Changing a minibinder against a HEAT repeat protein

The starting design is a helical minibinder of 71 residues, modelled against several helices and an N-terminal loop of its target, a HEAT repeat protein from the PVC group.

Target sequence: MSQSHRKYEEIGEWSHEVVERALRDDDTEVLLRAVIGVSMHHDDWRYAQGLCVRLSTHHHFNVRGNAVLGFGHIARVHQQLDRATVQPIIEAALRDTNDYIRGHGHDAADDTAHFLGWSYDEKPVA

Starting design: MVELSEKEKKLAKEVAEELGVPEEKVEAIFREVKSETGDRPSFKRKLRAALSGVILRRKEKEEIADRFFKQ

The predicted pose of the binder on its target:
Amino acid sequence: MSQSHRKYEEIGEWSHEVVERALRDDDTEVLLRAVIGVSMHHDDWRYAQGLCVRLSTHHHFNVRGNAVLGFGHIARVHQQLDRATVQPIIEAALRDTNDYIRGHGHDAADDTAHFLGWSYDEKPVA
Amino acid sequence: MVELSEKEKKLAKEVAEELGVPEEKVEAIFREVKSETGDRPSFKRKLRAALSGVILRRKEKEEIADRFFKQ
């Protein structure tokens, strides 16, 4: 068995129909990819934010962590998020016991601080 | 324009093989960081943006940054 290479995957655009079906079916494989793709490529930042907010409480850790990372992508791409809605979610991720979610919380905090000028009470350890 | 050193090119090749990404993408990131007076946070943000298809963990970005800035 080869472990020499990851497969690089360009995450493209996701139609509303595919996303809504995945939400209805709770299709975690689609959701964990779609939340990143929507955050990076969807033109409407409010739609992208809404998907990340909804998935930030998903039962699967990989979907939750990717949703938190998605806030950082939206901040970078659109320079817009609703701070009152999103900052508490990122702060909760920074306190999460799951390393995957906490790491993406630090990434999202860095992106929102850098691109949006947000300040956080807990400073990431360098 | 901005030229990478032989050590930086070797590192780009190693990182690309480890991550399964095209070497050219890693070299482009290195060039952008060098041309922008890049620091460690900038480098990690650039990795996140350019290699999002890989979904790097925070620890992986820290380890790559350590290797790049030790050159």

The binder's Gly20, Val21, Pro22, Lys25 and Val54 gather around Tyr8 in the target's loop. Its third and fourth helices face the target helix carrying Asp107, Asp111, His114 and Phe115. All structures and effects here come from comparing computed models of the complex, and none is measured.

G20N, R48E, L56I and E60N together: keep or toss? Toss; predicted binding worsens greatly, and the mutant cannot be placed reliably on the target. In the starting design, the binder's Arg48 forms salt bridges with target Asp107 and Asp111, so a glutamate there plausibly meets repulsion. But binder Gly20 also shares a backbone hydrogen bond with target Tyr8, and binder Glu60 pairs with target Arg6, which Leu56 grazes, so no single change can take the blame.

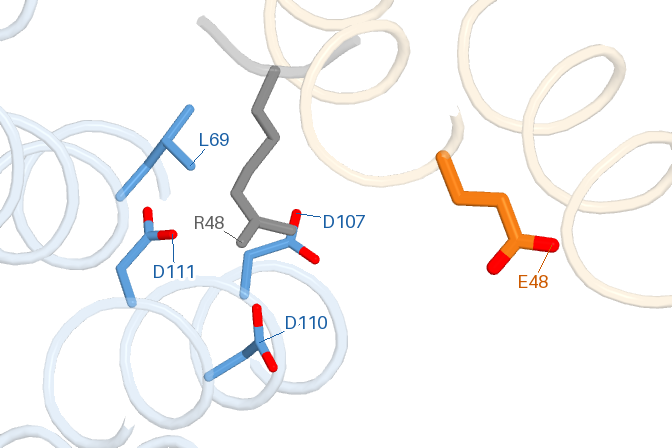
R48E is overlaid on the earlier pose, with the old side chain gray, the new one orange, and target Leu69, Asp107, Asp110 and Asp111 blue. Dashes in these pictures mark polar contacts in a single prediction; the discussion ignores those that don't recur across predictions.

What happens to binding when the binder carries F68Y? It is predicted to deteriorate sharply. Phe68, in the binder's fourth helix, has no lasting contact with the target, yet one added hydroxyl leaves the docking uncertain. The contacts do not explain this.

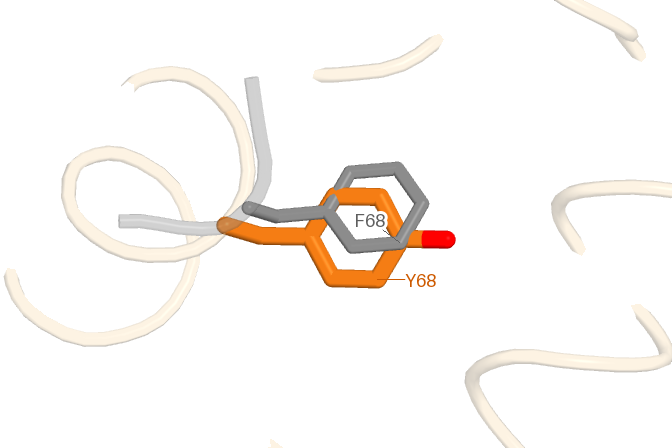
F68Y is overlaid on the earlier pose, with no target residue near enough to draw.

What does S52A do to the binder's affinity? It lowers the computed affinity a great deal. The binder's loop residue Ser52 rests against target Met40, whereas the alanine mutant finds no dependable fit. Alanine lacks only the hydroxyl, so that group may help shape the loop.

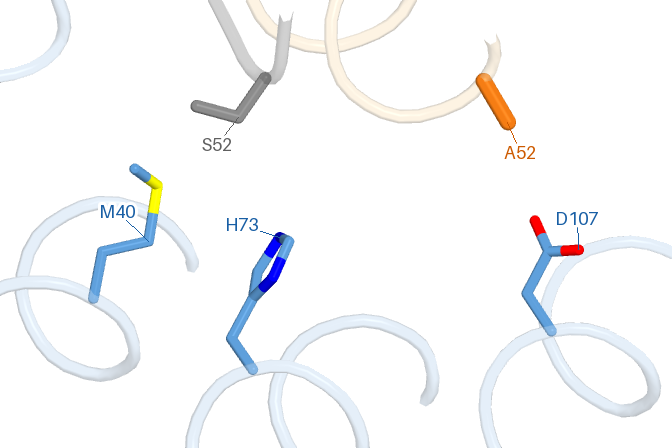
S52A is shown on the earlier pose beside target Met40, His73 and Asp107.

Would you expect R58M to improve or spoil binding? The prediction is that it spoils it badly. Arg58, in the binder's fourth helix, lies against target Gly103 and His106 and hydrogen bonds to the backbone of Val125. Methionine is long and flexible but has no charge or side-chain hydrogen bond donor, which may be why the complex becomes poorly defined.

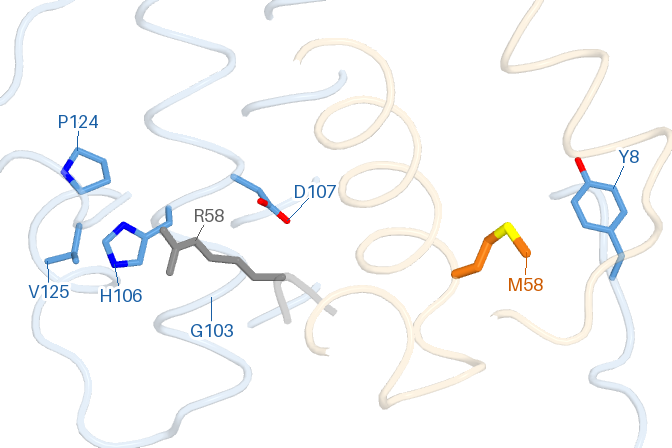
R58M is shown on the earlier pose near target Gly103, His106, Asp107 and Val125.

R58L, at the same position: keep or toss? Toss; modelled binding is far weaker, with no trustworthy placement. Both a straight and a branched hydrophobic side chain fall short, suggesting that this site needs arginine's polar tip or its reach.

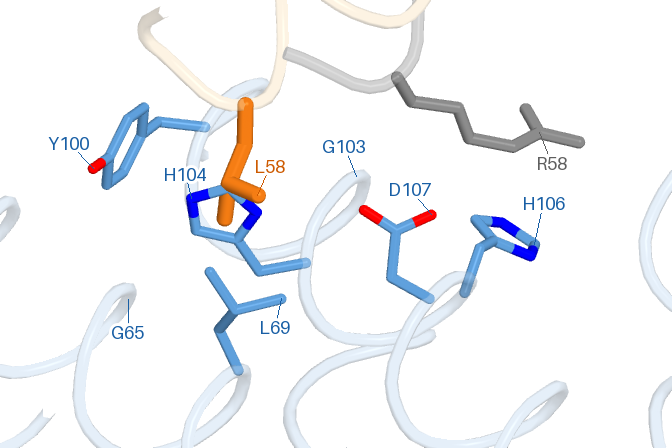
R58L is overlaid on the earlier pose near target Tyr100, Gly103, His106 and Asp107.

What happens to binding with L56F? It falls steeply in the prediction. The binder's loop residue Leu56 only brushes target Arg6 and His104, and with phenylalanine the binder's position is unresolved. The ring might crowd the loop, but such faint contacts offer little explanation.

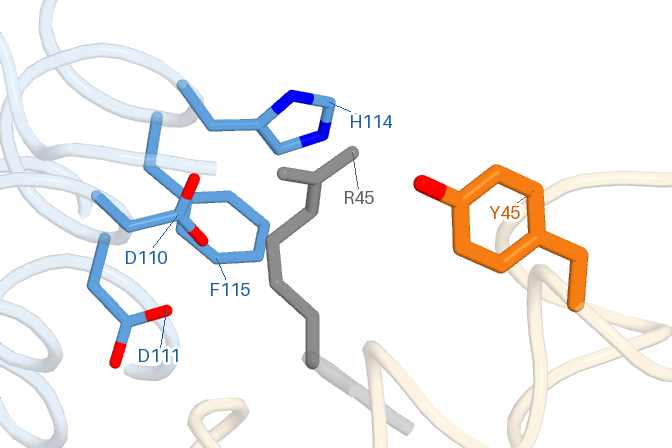
L56F appears on the earlier pose beside target Arg6.

What does R45Y do to affinity? It greatly lowers the expected affinity. Arg45, in the binder's third helix, leans on target His114 and Phe115. Tyrosine might seem a natural partner for those rings, but the mutant has no convincing docked arrangement. Arginine's flat, charged tip on a flexible stem may suit them better.

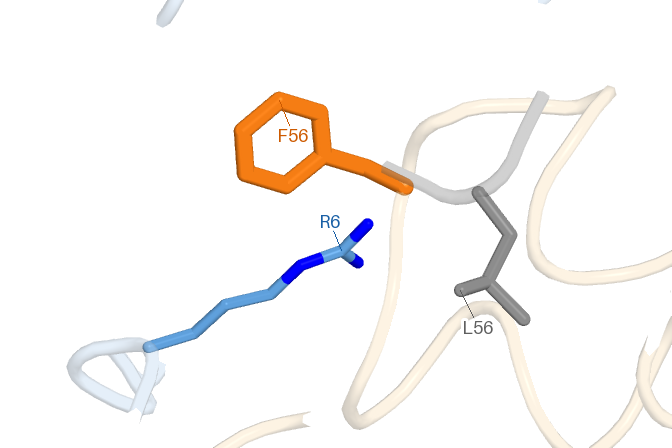
R45Y appears on the earlier pose with target Asp110, Asp111, His114 and Phe115.

Do K25P, R45T, S52L and E60D together tend to improve or spoil binding? They spoil predicted binding severely, leaving no reliable pose. All four alter contacting binder residues: Lys25 meets target Tyr8 and Glu10, Arg45 meets His114 and Phe115, Ser52 meets Met40, and Glu60 meets Arg6. Proline removes a positive charge and may distort the second helix, but its share of the loss cannot be separated from the others.

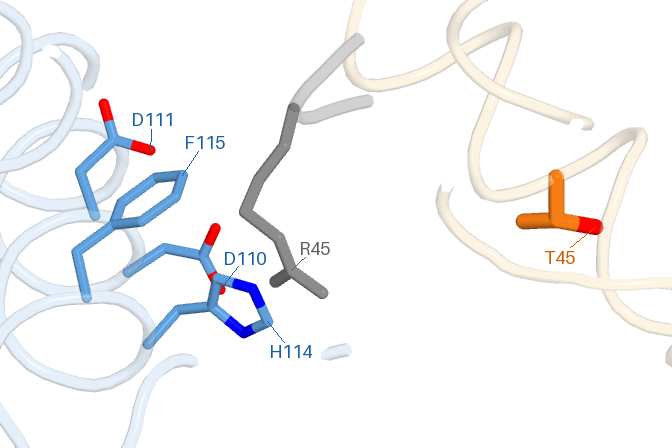
R45T is overlaid on the earlier pose with target Asp110, Asp111, His114 and Phe115.

R45K: keep or toss, binding-wise? Toss; computed binding is much worse. The binder's contact with target His114 and Phe115 gives way to an uncertain placement, even though lysine keeps the charge. Taken with the tyrosine mutant, this suggests that neither charge nor flatness alone replaces arginine.

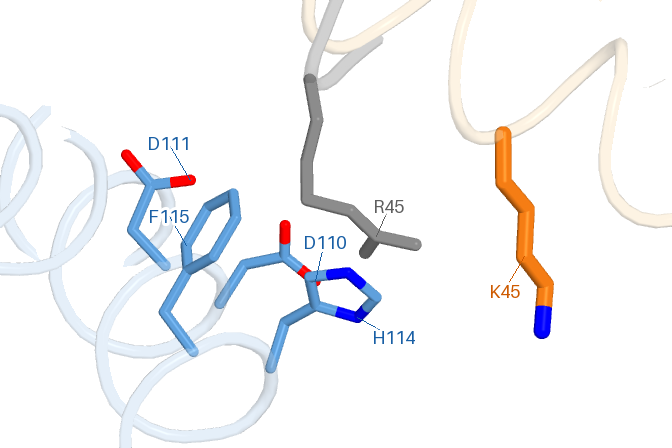
R45K is shown on the earlier pose near target Asp110, Asp111, His114 and Phe115.

What happens when the binder carries V15I, V21A, P41L and A50I? Binding is predicted to improve, and this mutant becomes the current lead. Binder Ala21 keeps valine's contact with target Tyr8, while Leu41 in the third helix reaches target Ala126, where proline had no steady partner. Binder position 15 stays off the interface, and position 50 loses a faint touch on Tyr8. Elsewhere, binder Gly53 gains a backbone hydrogen bond with target Glu9. The binder may be seated a little differently, but the credit belongs to the set, and all four changes carry forward.

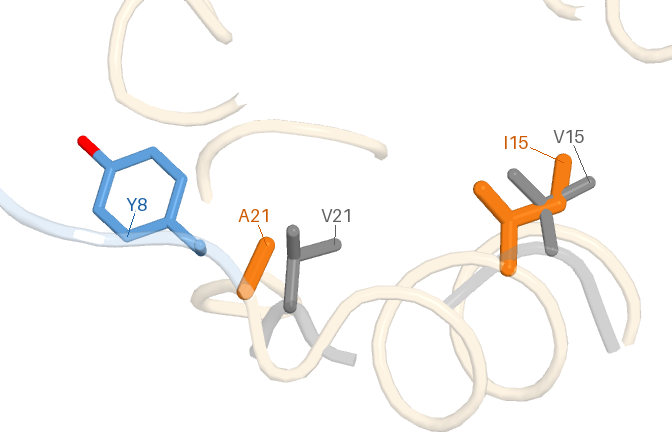
V21A and V15I are shown with target Tyr8.

What does F68Y do to affinity in this new setting? It again lowers predicted affinity drastically. Binder Phe68 still has no stable target contact, and the tyrosine mutant again cannot be docked with confidence. An effect on the binder's own fold is one possibility.

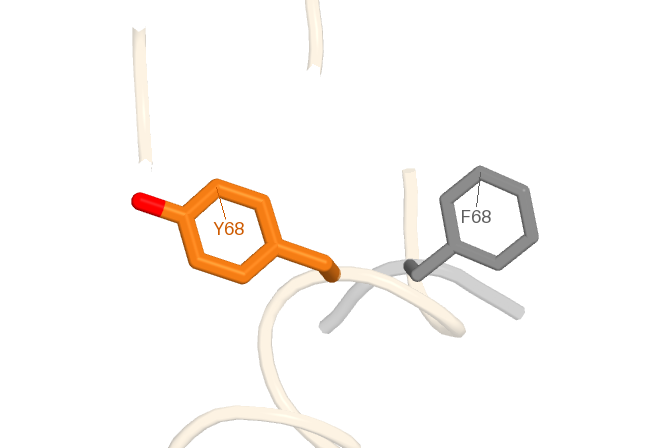
F68Y is shown with no target residue within drawing distance.

Would you say I55Q improves or spoils binding? It improves modelled binding and joins the current lead. The binder's loop residue Ile55 sits against target Ile36 and Leu69, whereas glutamine only skims Leu32, Asn62, Asn66 and Tyr100. An amide may suit those partly polar neighbours, though such light contacts do not fully explain why giving up hydrophobic packing helps.

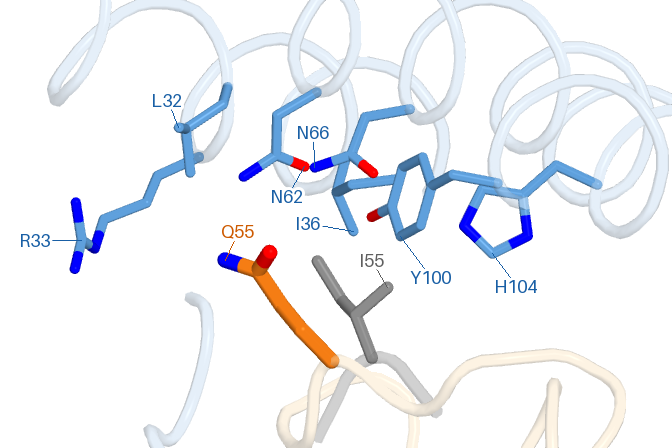
I55Q is shown among target Leu32, Ile36, Asn62, Asn66 and Tyr100.

K61G: keep or toss? Toss; binding is expected to worsen greatly. Lys61, in the binder's fourth helix, forms a salt bridge with target Asp107, and glycine offers no lasting contact in its place. A backbone hydrogen bond between binder Leu19 and target Tyr8 also disappears. The lost charge pair and glycine's tendency to loosen helices could both contribute.

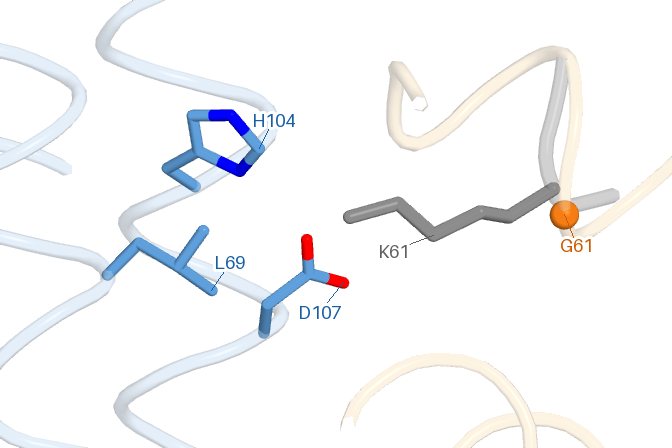
K61G is shown beside target Leu69, His104 and Asp107.

What happens to binding when the binder carries E18R? It deteriorates in the prediction, so the current lead stands. Glu18, in the binder's first helix, grazes target Ser4, while arginine holds no steady contact. Target Tyr8 also loses its backbone bond to binder Leu19 and its packing with binder Leu51, so the cost may be indirect.

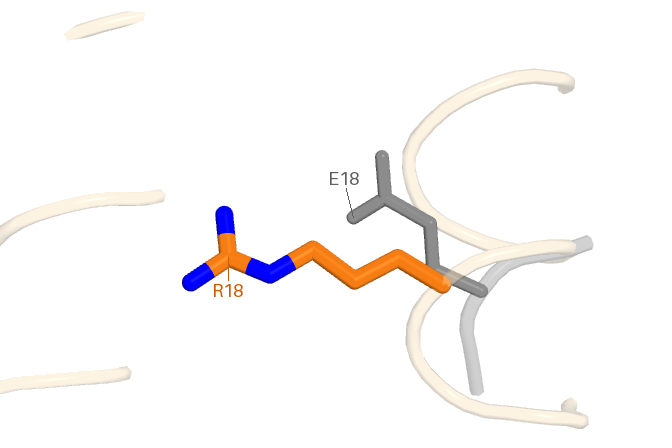
E18R is shown with no target residue close enough to include.

What do R40L, L41K, R48K and K61R do to affinity? They lower the computed affinity sharply, and the binding arrangement becomes unclear. In the current lead, Leu41 contacts target Ala126 and Arg40 brushes it. Binder Arg48 pairs with target Asp107, Asp110 and Asp111, and binder Lys61 with Asp107. The changes at 48 and 61 preserve charge, so geometry may matter there, but those at 40 and 41 could equally be responsible.

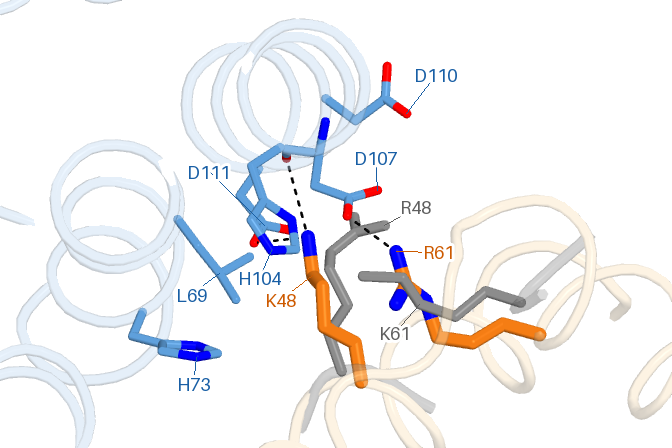
R48K and K61R are shown near target His104, Asp107, Asp110 and Asp111.

Are G20E, A21D, R57F and E62R likely to improve or spoil binding? They spoil predicted binding badly, with no credible placement. Binder Gly20 and Ala21 sit by target Tyr8, binder Arg57 lies against Tyr100, and binder Glu62 just reaches Val125 and Ala126. Two new acids may be unwelcome beside the target's Tyr8, Glu9 and Glu10, though this mutant does not isolate them.

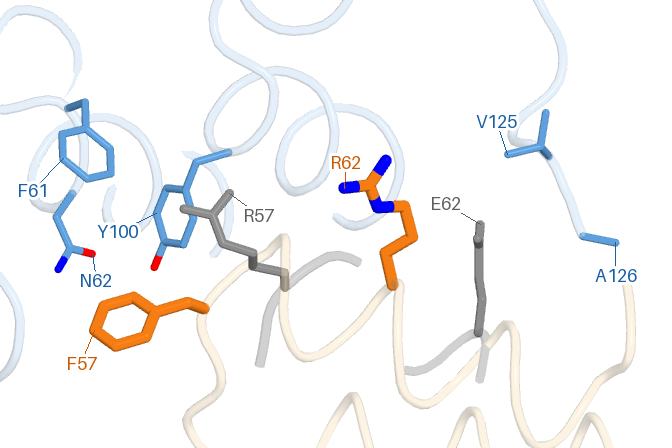
E62R and R57F appear on the earlier pose with target Phe61, Asn62, Tyr100, Val125 and Ala126.

K44M: keep or toss? Keep; modelled binding improves. Lys44, in the binder's third helix, hydrogen bonds to the backbone of target Val125 and Ala126, whereas methionine only grazes Asp107. Binder Arg58 gains a salt bridge with that aspartate, while binder Lys25 loses its packing against Tyr8 and Gly53 its bond to Glu9. The new charge pair may outweigh those losses.

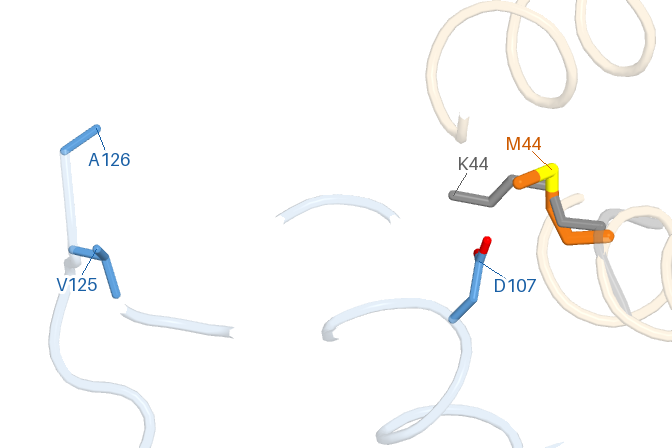
K44M is shown with target Asp107, Val125 and Ala126.

This mutant is the best design overall, carrying V15I, V21A, P41L, K44M, A50I and I55Q. It is predicted to bind far better than the starting design, and its interface is modelled with confidence.

Final design: MVELSEKEKKLAKEIAEELGAPEEKVEAIFREVKSETGDRLSFMRKLRAILSGVQLRRKEKEEIADRFFKQ

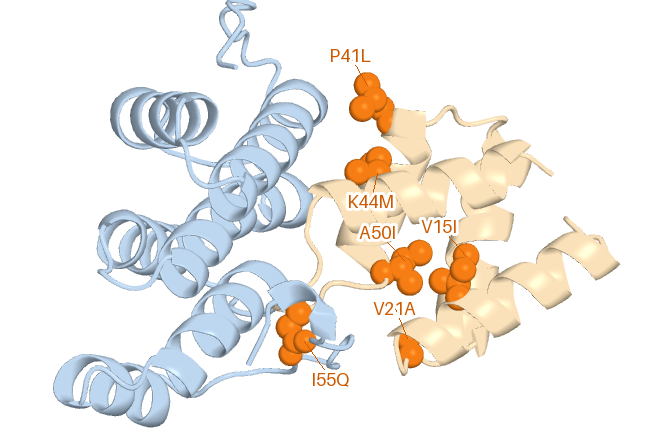
The final complex is shown with the target pale blue, the binder pale orange, and side chains that differ from the start as orange spheres.

The predictions favor a binder that brings positive side chains to the target's acidic helix. Binder Arg48 pairs with Asp107 and Asp111, Arg58 with Asp107 and Asp110, and Lys61 with Asp107, while Arg45 covers the target's His114 and Phe115. Single changes support arginine at 45 and 58, lysine at 61, and serine at 52 against target Met40. The case for Arg48 rests on its contacts and on combined changes.

The favored design also cradles target Tyr8 with the backbone of Leu19 and the nonpolar Ala21, Pro22 and Leu51, and pairs Lys25 with target Glu10. Binder Val54 fits against target Ile11, Leu32 and Arg33, and binder Arg57 against Tyr100. At two lightly contacting binder positions, the predictions prefer glutamine to isoleucine at 55 and methionine to lysine at 44.

They argue against methionine or leucine at binder position 58, glycine at 61, phenylalanine at 56 and arginine at 18. They also warn against assuming that a similar side chain is safe, since R45K, S52A and F68Y each carry a large predicted cost.